The target is a DUF4296 domain-containing protein from Rhodocytophaga, possibly a single domain of it. The site is a helical surface mixing hydrophobic and charged side chains.

Target sequence: MKKIVIISFLFLLSCGEPDNKPEGLLSKEQMINILTDIHIAEAKANRSQLRSYDSIQVYYKSLEKDVFKKYKVDTTVYKQSYTYYLEHMEVMDEIYTAVVDTLNMREGFSRIE

Starting 77-residue minibinder: MSELQRKIKKLMTADPEEFYDEAEELIDYLEENGMEEEASELREKLEELRKNGGSFPIAQERFKSGVLMAVIAAKSQ

In silico complex, binder last:
């Protein structure tokens, strides 16, 4: 009963909202892969022993560039897709759940903790 | 779009100069709406970030990721 009411409520909201789907919206799988590698790059940059946040930021930007090159994705399209999925949190939930699972497995193996 | 979703979106898309204001607004919202434990944890992390990370985007992005993971964990039980 409550589940049916919730579903109906979400359906009504979807019918009323503007659709700002970006051109070339990245798929759920693409977002999972890119976000996973972005978070790994962030961790790598933060664990570097560079002496300043300026140096860490420069290093991170180079790693970030390599991620988008690897997946052959325009950063503008990625940012538009990210913003779109922020407006569709059920999909974003699935994306980030998969990202978190992947990161936890890699982090645990990497640190042996 | 719910008010929580709106505040999350504002935080995730904030410029570095606006980031701390948007983060405080989200945390205040969480406190006012029954997510006091999550709000307390995020406020503690935000204070550490303000002290150590300043306006560096990479430091702020880690906080943003933590917010999404916390909200997802709370919802996807």
């Amino acid at each position: 009963m409550k589940k049916i009411v919730i579903i109906s409520f979400l359906f009504l909201l979807s019918c009323g909202e503007p659709d700002n789907k970006p051109e070339g919206l990245l798929s759920k799988e693409q977002m999972i892969n890119i976000l996973t590698d972005i978070h790994i790059a962030e961790a790598k940059a933060n664990r570097s022993q560079l002496r300043s946040y300026d140096s860490i930021q420069v290093y991170y930007k180079s790693l970030e560039k390599d991620v988008f090159k690897k997946y052959k994705v325009d950063t503008t399209v990625y940012k538009q897709s990210y913003t779109y999925y922020l407006e569709h949190m059920e999909v974003m939930d699935e994306i980030y759940t998969a990202v978190v699972d992947t990161l936890n497995m890699r982090e645990g193996f990497s640190r042996i903790e | 779009m719910s008010e929580l979703q709106r505040k999350i979106k504002k935080l995730m898309t904030a410029d570095p100069e606006e980031f701390y204001d948007e983060a405080e607004e989200l945390i205040d919202y969480l406190e006012e709406n029954g997510m006091e434990e999550e709000a307390s944890e995020l406020r503690e992390k935000l204070e550490e970030l303000r002290k150590n990370g300043g306006s560096f985007p990479i430091a702020q992005e880690r906080f943003k990721s933590g917010v999404l993971m916390a909200v997802i964990a709370a919802k996807s039980q």

The binder's helix 4 initially lies along target H39, Y53, Q57, Y60, D93 and Y96, while its helix 1 meets target L86, E87 and M89. Structures and outcomes here are computed, not measured: every effect reflects a prediction of the interface. All mutations are in the binder, and each mutant is compared with the parent, the best design so far.

## Mutant 1

Problem: What does R to Q at position 62, in helix 4, do?

Solution: The mutant ranks about level with the parent, which is kept. Binder R62 only grazes target N46, and the mutant's pose is too uncertain to interpret.

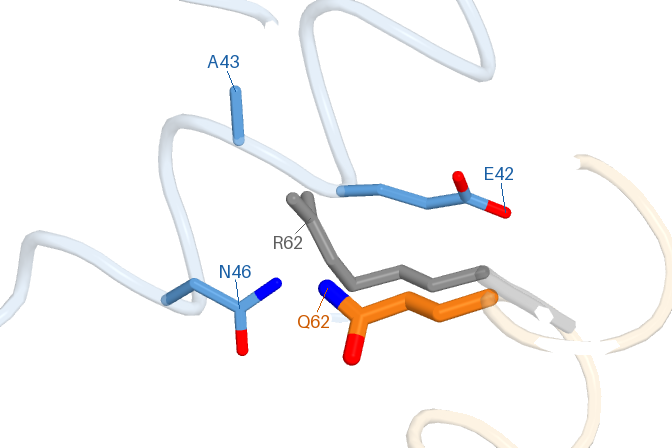
R to Q at position 62 near target E42, A43 and N46, with the old side chain gray, the new orange and target residues blue. The close-ups each come from a single predicted structure, whose polar contacts are dashed; only those that persist from model to model count as bonds in the text.

## Mutant 2

Problem: Helix 4 takes E to N at position 61 and K to R at position 75. What follows?

Solution: The mutant ranks far higher and becomes the parent. Binder E61 sits near the like charge of target E42, whereas neutral N61 hydrogen bonds to it. Binder K75 has no stable contact, but R75 packs against target M89 and D93 and forms a salt bridge with D93. Both changes plausibly suit this acidic surface, though their shares cannot be separated.

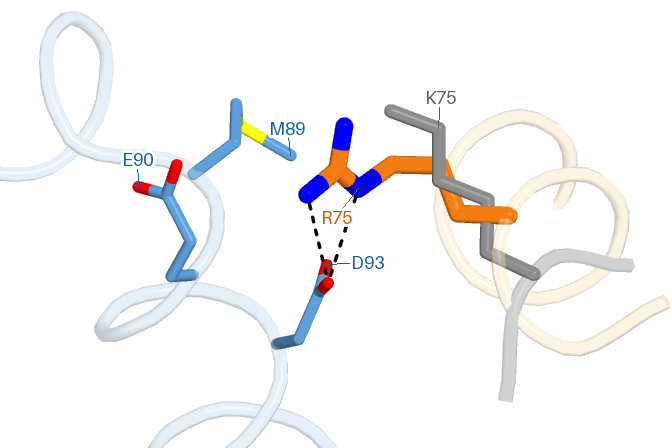
K to R at position 75, with target M89, E90 and D93.

## Mutant 3

Problem: How does S to T at position 65, in helix 4, fare?

Solution: A stronger binder is expected, and T65 is carried forward. The serine merely brushes target H39 and Y96, while threonine packs against H39, probably helped by its extra methyl group.

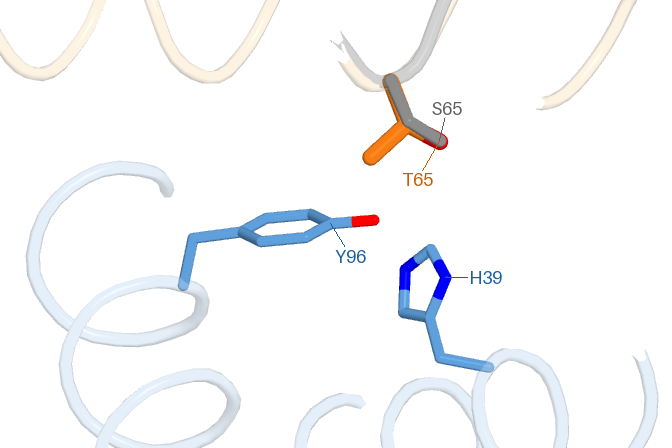
S to T at position 65, with target H39 and Y96.

## Mutant 4

Problem: What comes of V to P at position 71 with R to K at position 75?

Solution: The mutant ranks far lower. Proline loses the valine's light touch on target M89, and lysine loses the arginine's packing and salt bridge to target D93. The pose shifts, separating binder I72 from target Y96. Proline may also distort helix 4.

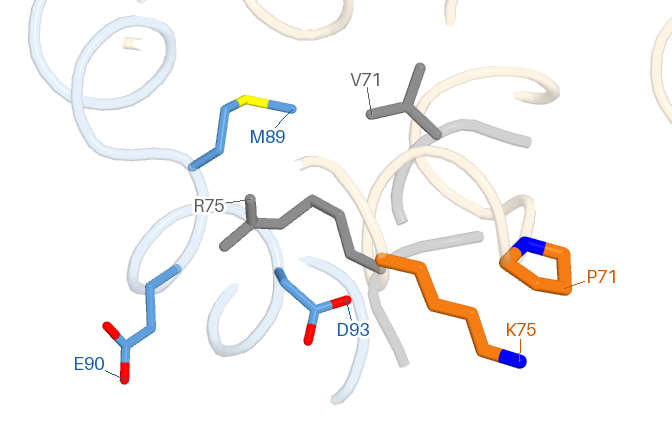
R to K at position 75 and V to P at position 71, with target M89, E90 and D93.

## Mutant 5

Problem: What is the effect of I to M at position 58, in helix 4?

Solution: This is expected to be a weaker binder. The isoleucine packs against target E42, I56, Q57 and Y60. Methionine trades Q57 packing for A45 and keeps the backbone hydrogen bond to Q57. Elsewhere, hydrogen bonds from binder N61 to target E42 and binder Q5 to the target L86 backbone disappear, suggesting that the longer side chain seats the binder less well.

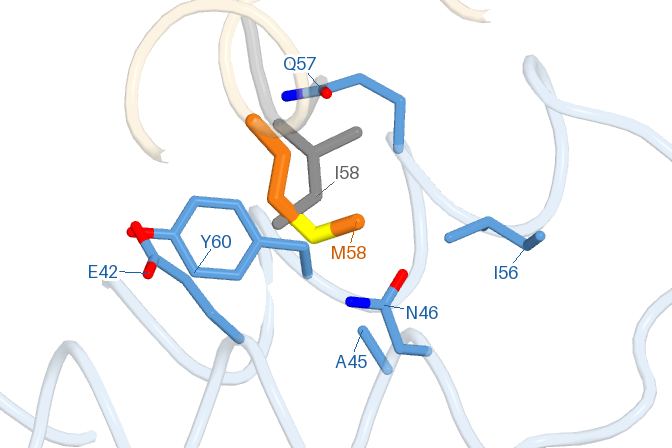
I to M at position 58, with target E42, A45, I56, Q57 and Y60.

## Mutant 6

Problem: Near the N-terminus, what do M to L at position 1 and Q to N at position 5 do?

Solution: The pair ranks lower. Binder M1 packs on target E87 and binder Q5 bonds to the target L86 backbone. Neither replacement holds a contact, perhaps for lack of reach, and binder K9 also stops packing on L86.

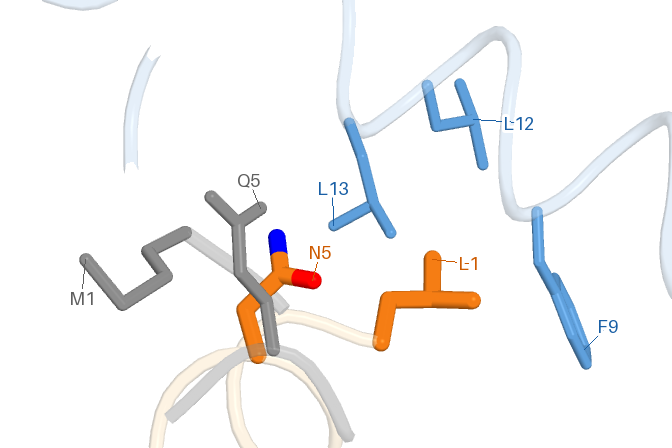
M to L at position 1 and Q to N at position 5, with the old binder laid onto the new pose beside target F9, L12 and L13.

## Mutant 7

Problem: What happens with M to Q at position 1 and L to R at position 68?

Solution: A far weaker binder is expected. Binder Q1 loses the packing on target E87. In helix 4, R68 keeps the leucine's contact with target Y96, adding target M92 and a salt bridge to target D93. These gains do not explain the drop; burying a charge among hydrophobic residues may be costly.

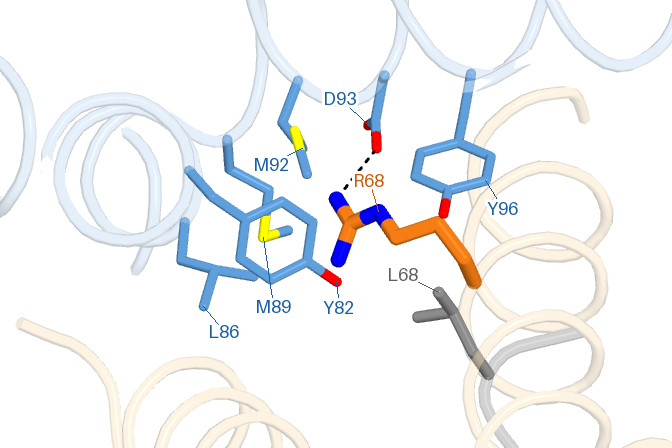
L to R at position 68, with target M92, D93 and Y96.

## Mutant 8

Problem: How does P to K at position 57, where helix 4 begins, compare?

Solution: It ranks lower. The proline packs on target Q57, while lysine instead makes a backbone hydrogen bond to it and a salt bridge to target E64. Binder Q5 loses its hydrogen bond. Proline's rigidity at the helix start may be worth more than the new polar contacts.

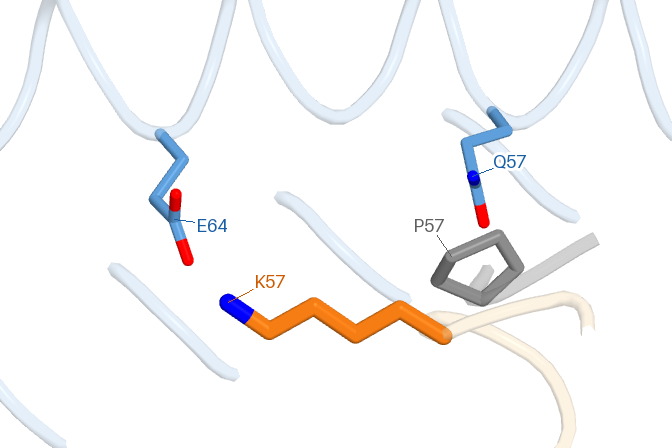
P to K at position 57, with target Q57 and E64.

## Mutant 9

Problem: What results from N to E at position 61 and R to K at position 75?

Solution: Restoring these starting residues ranks far lower. Binder E61 loses the hydrogen bond to target E42, and K75 only skims target M89, without a salt bridge to target D93. The N61 and R75 pair therefore still matters with T65 present.

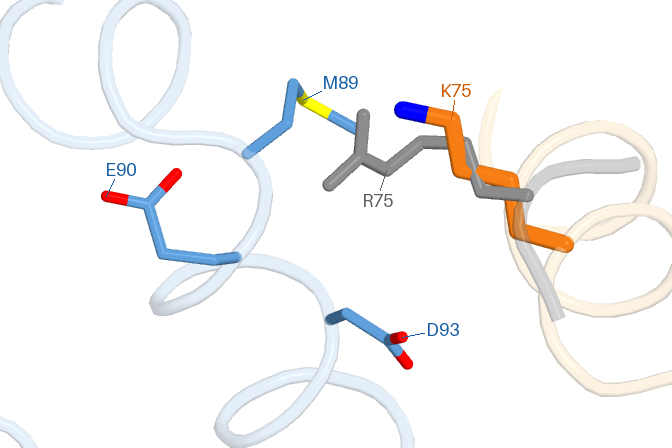
R to K at position 75, with target M89, E90 and D93.

## Mutant 10

Problem: What does I to D at position 58 do?

Solution: The mutant is expected to be a far weaker binder, and its pose is unreliable. Aspartate would put a negative charge beside target E42, I56 and Y60, probably a poor substitute for hydrophobic packing.

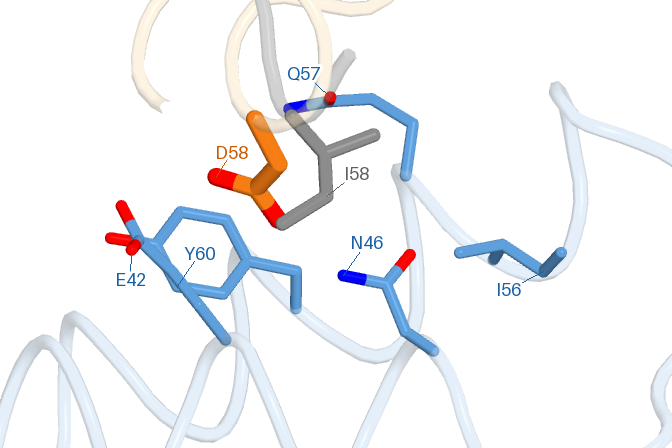
I to D at position 58, laid onto the parent's pose beside target E42, I56, Q57 and Y60.

## Mutant 11

Problem: Helix 1 takes Q to Y at position 5 and M to I at position 12. How does it rank?

Solution: It ranks lower. Tyrosine loses the hydrogen bond to the target L86 backbone, while isoleucine keeps the methionine's packing on L86 and adds target Y82. Target E87 loses both binder M1 and its salt bridge with binder K9, which may outweigh that gain.

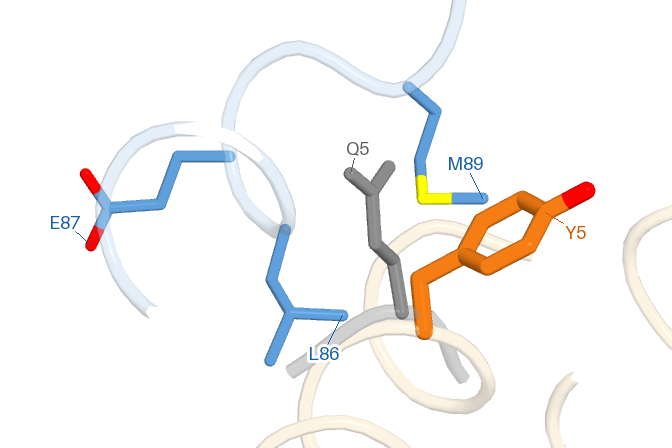
Q to Y at position 5, with target L86, E87 and M89.

## Mutant 12

Problem: What about I to L at position 58 with M to I at position 69, both in helix 4?

Solution: The ranking is essentially unchanged, so the parent stays. Leucine keeps target E42, Y60 and the backbone bond to Q57, but no longer packs on I56 or Q57. Binder M69 rests on target Y96, which I69 only grazes. Both mutations appear tolerated, unless their effects cancel.

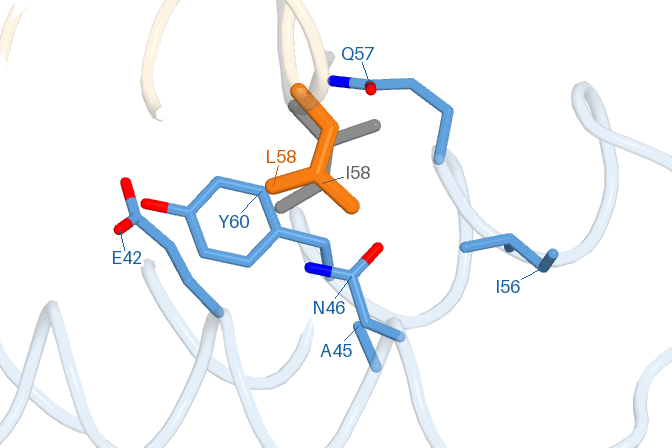
I to L at position 58, with target E42, I56, Q57 and Y60.

## Mutant 13

Problem: How does I to L at position 58 fare with S to R at position 76?

Solution: This mutant is expected to be a stronger binder and becomes the parent. Leucine packs on target E42, N46 and Y60. At the end of helix 4, where serine makes no lasting contact, R76 forms a salt bridge with target D93 and a hydrogen bond with target T97. Binder R75 leaves D93, and binder Q5 loses its hydrogen bond. Arginine's reach plausibly helps, but neither mutation is tested alone.

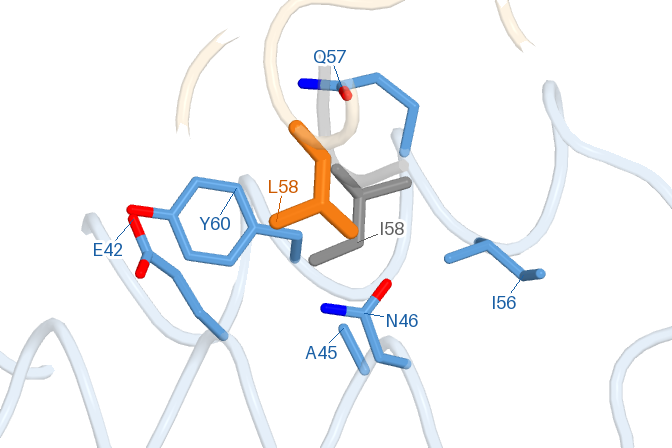
I to L at position 58, with target E42, N46, Q57 and Y60.

## Mutant 14

Problem: What follows from L to M at position 68 and R to L at position 75?

Solution: The mutant ranks far lower. Methionine keeps target Y96 but swaps target M89 for M92. Binder L75 loses the arginine's packing on target M89 and E90, and binder F56 leaves target D54. Losing both contacts with M89 may contribute.

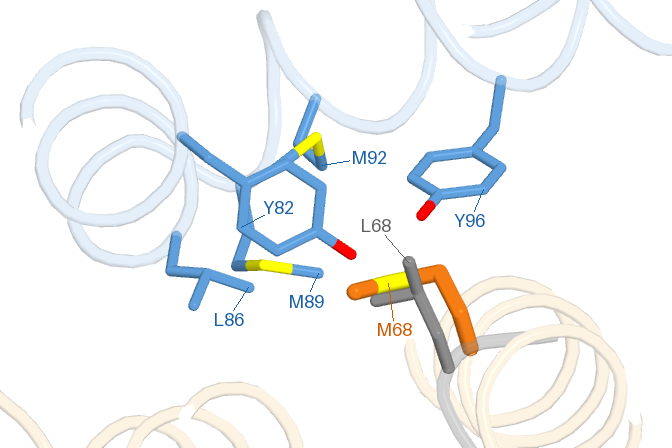
L to M at position 68, with target M89, M92 and Y96.

## Mutant 15

Problem: In the loops, what do S to F at position 2 and M to L at position 35 do?

Solution: A weaker binder is expected. Neither original residue has a steady contact. Binder F2 and L35 now pack on target L13 and I6 respectively, in a hydrophobic N-terminal stretch outside the main site. These added contacts do not account for the decline.

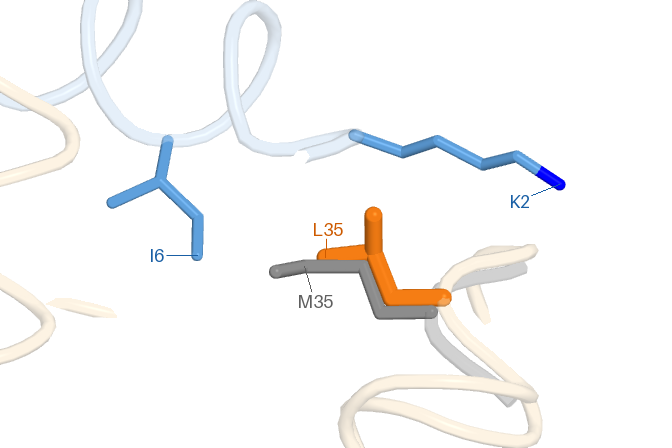
M to L at position 35, with target K2 and I6.

## Mutant 16

Problem: How do S to A at position 2 and Q to E at position 5 compare?

Solution: Together they rank lower. Neither position holds the target before or after, so contacts offer no explanation. Binder E5 might be repelled by target E87.

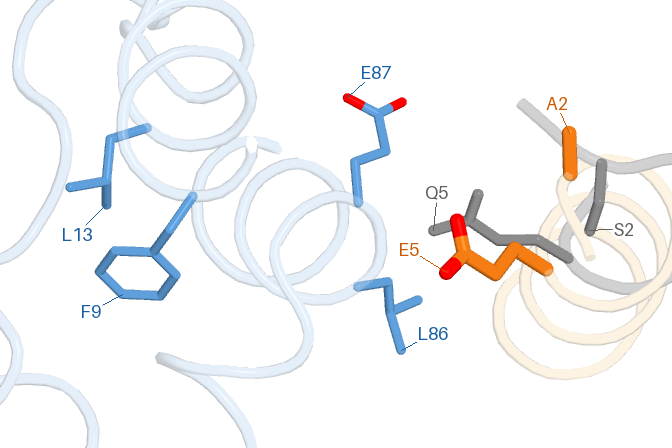
Q to E at position 5 and S to A at position 2, with target F9, L13, L86 and E87.

## Mutant 17

Problem: What comes of N to R at position 33, in helix 2, and I to Y at position 72, in helix 4?

Solution: The mutant ranks far lower. Position 33 has no stable contact either way. Binder I72 packs on target D93 and Y96, whereas tyrosine gives up Y96 for target M89 and M92. The pose shifts, breaking hydrogen bonds from binder N52 to target Y53 and binder N61 to target E42. The ring may be too bulky.

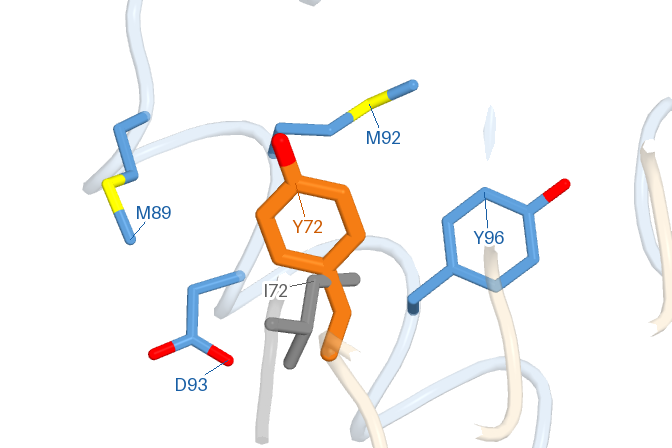
I to Y at position 72, with target M89, M92, D93 and Y96.

## What the target wants

The best design is mutant 13, which carries L58, N61, T65, R75 and R76. It ranks far higher than the start, with a confidently predicted interface.

Final sequence: MSELQRKIKKLMTADPEEFYDEAEELIDYLEENGMEEEASELREKLEELRKNGGSFPLAQNRFKTGVLMAVIAARRQ

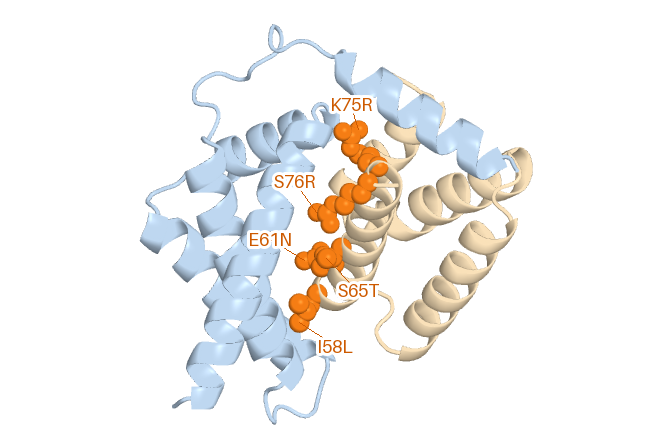
The final complex, with the target pale blue, the binder pale orange and side chains that differ from the start as orange spheres.

The predictions favor an interface carried by helix 4. They prefer proline at binder position 57, isoleucine or leucine at 58 against target Y60, neutral asparagine at 61 for target E42, and threonine at 65 against target H39. Aliphatic L68 and I72 cover target Y96, and arginines at 75 and 76 suit the acidic patch at target E90 and D93. Binder M1, K9 and M12 add a second foothold on target L86 and E87.

They disfavor aspartate or methionine at binder position 58 and lysine at 57. Paired mutations also argue, less directly, against acid at 5 or 61, arginine at 68, proline at 71, tyrosine at 72 and replacing R75. An extra contact or salt bridge does not by itself make a design rank higher.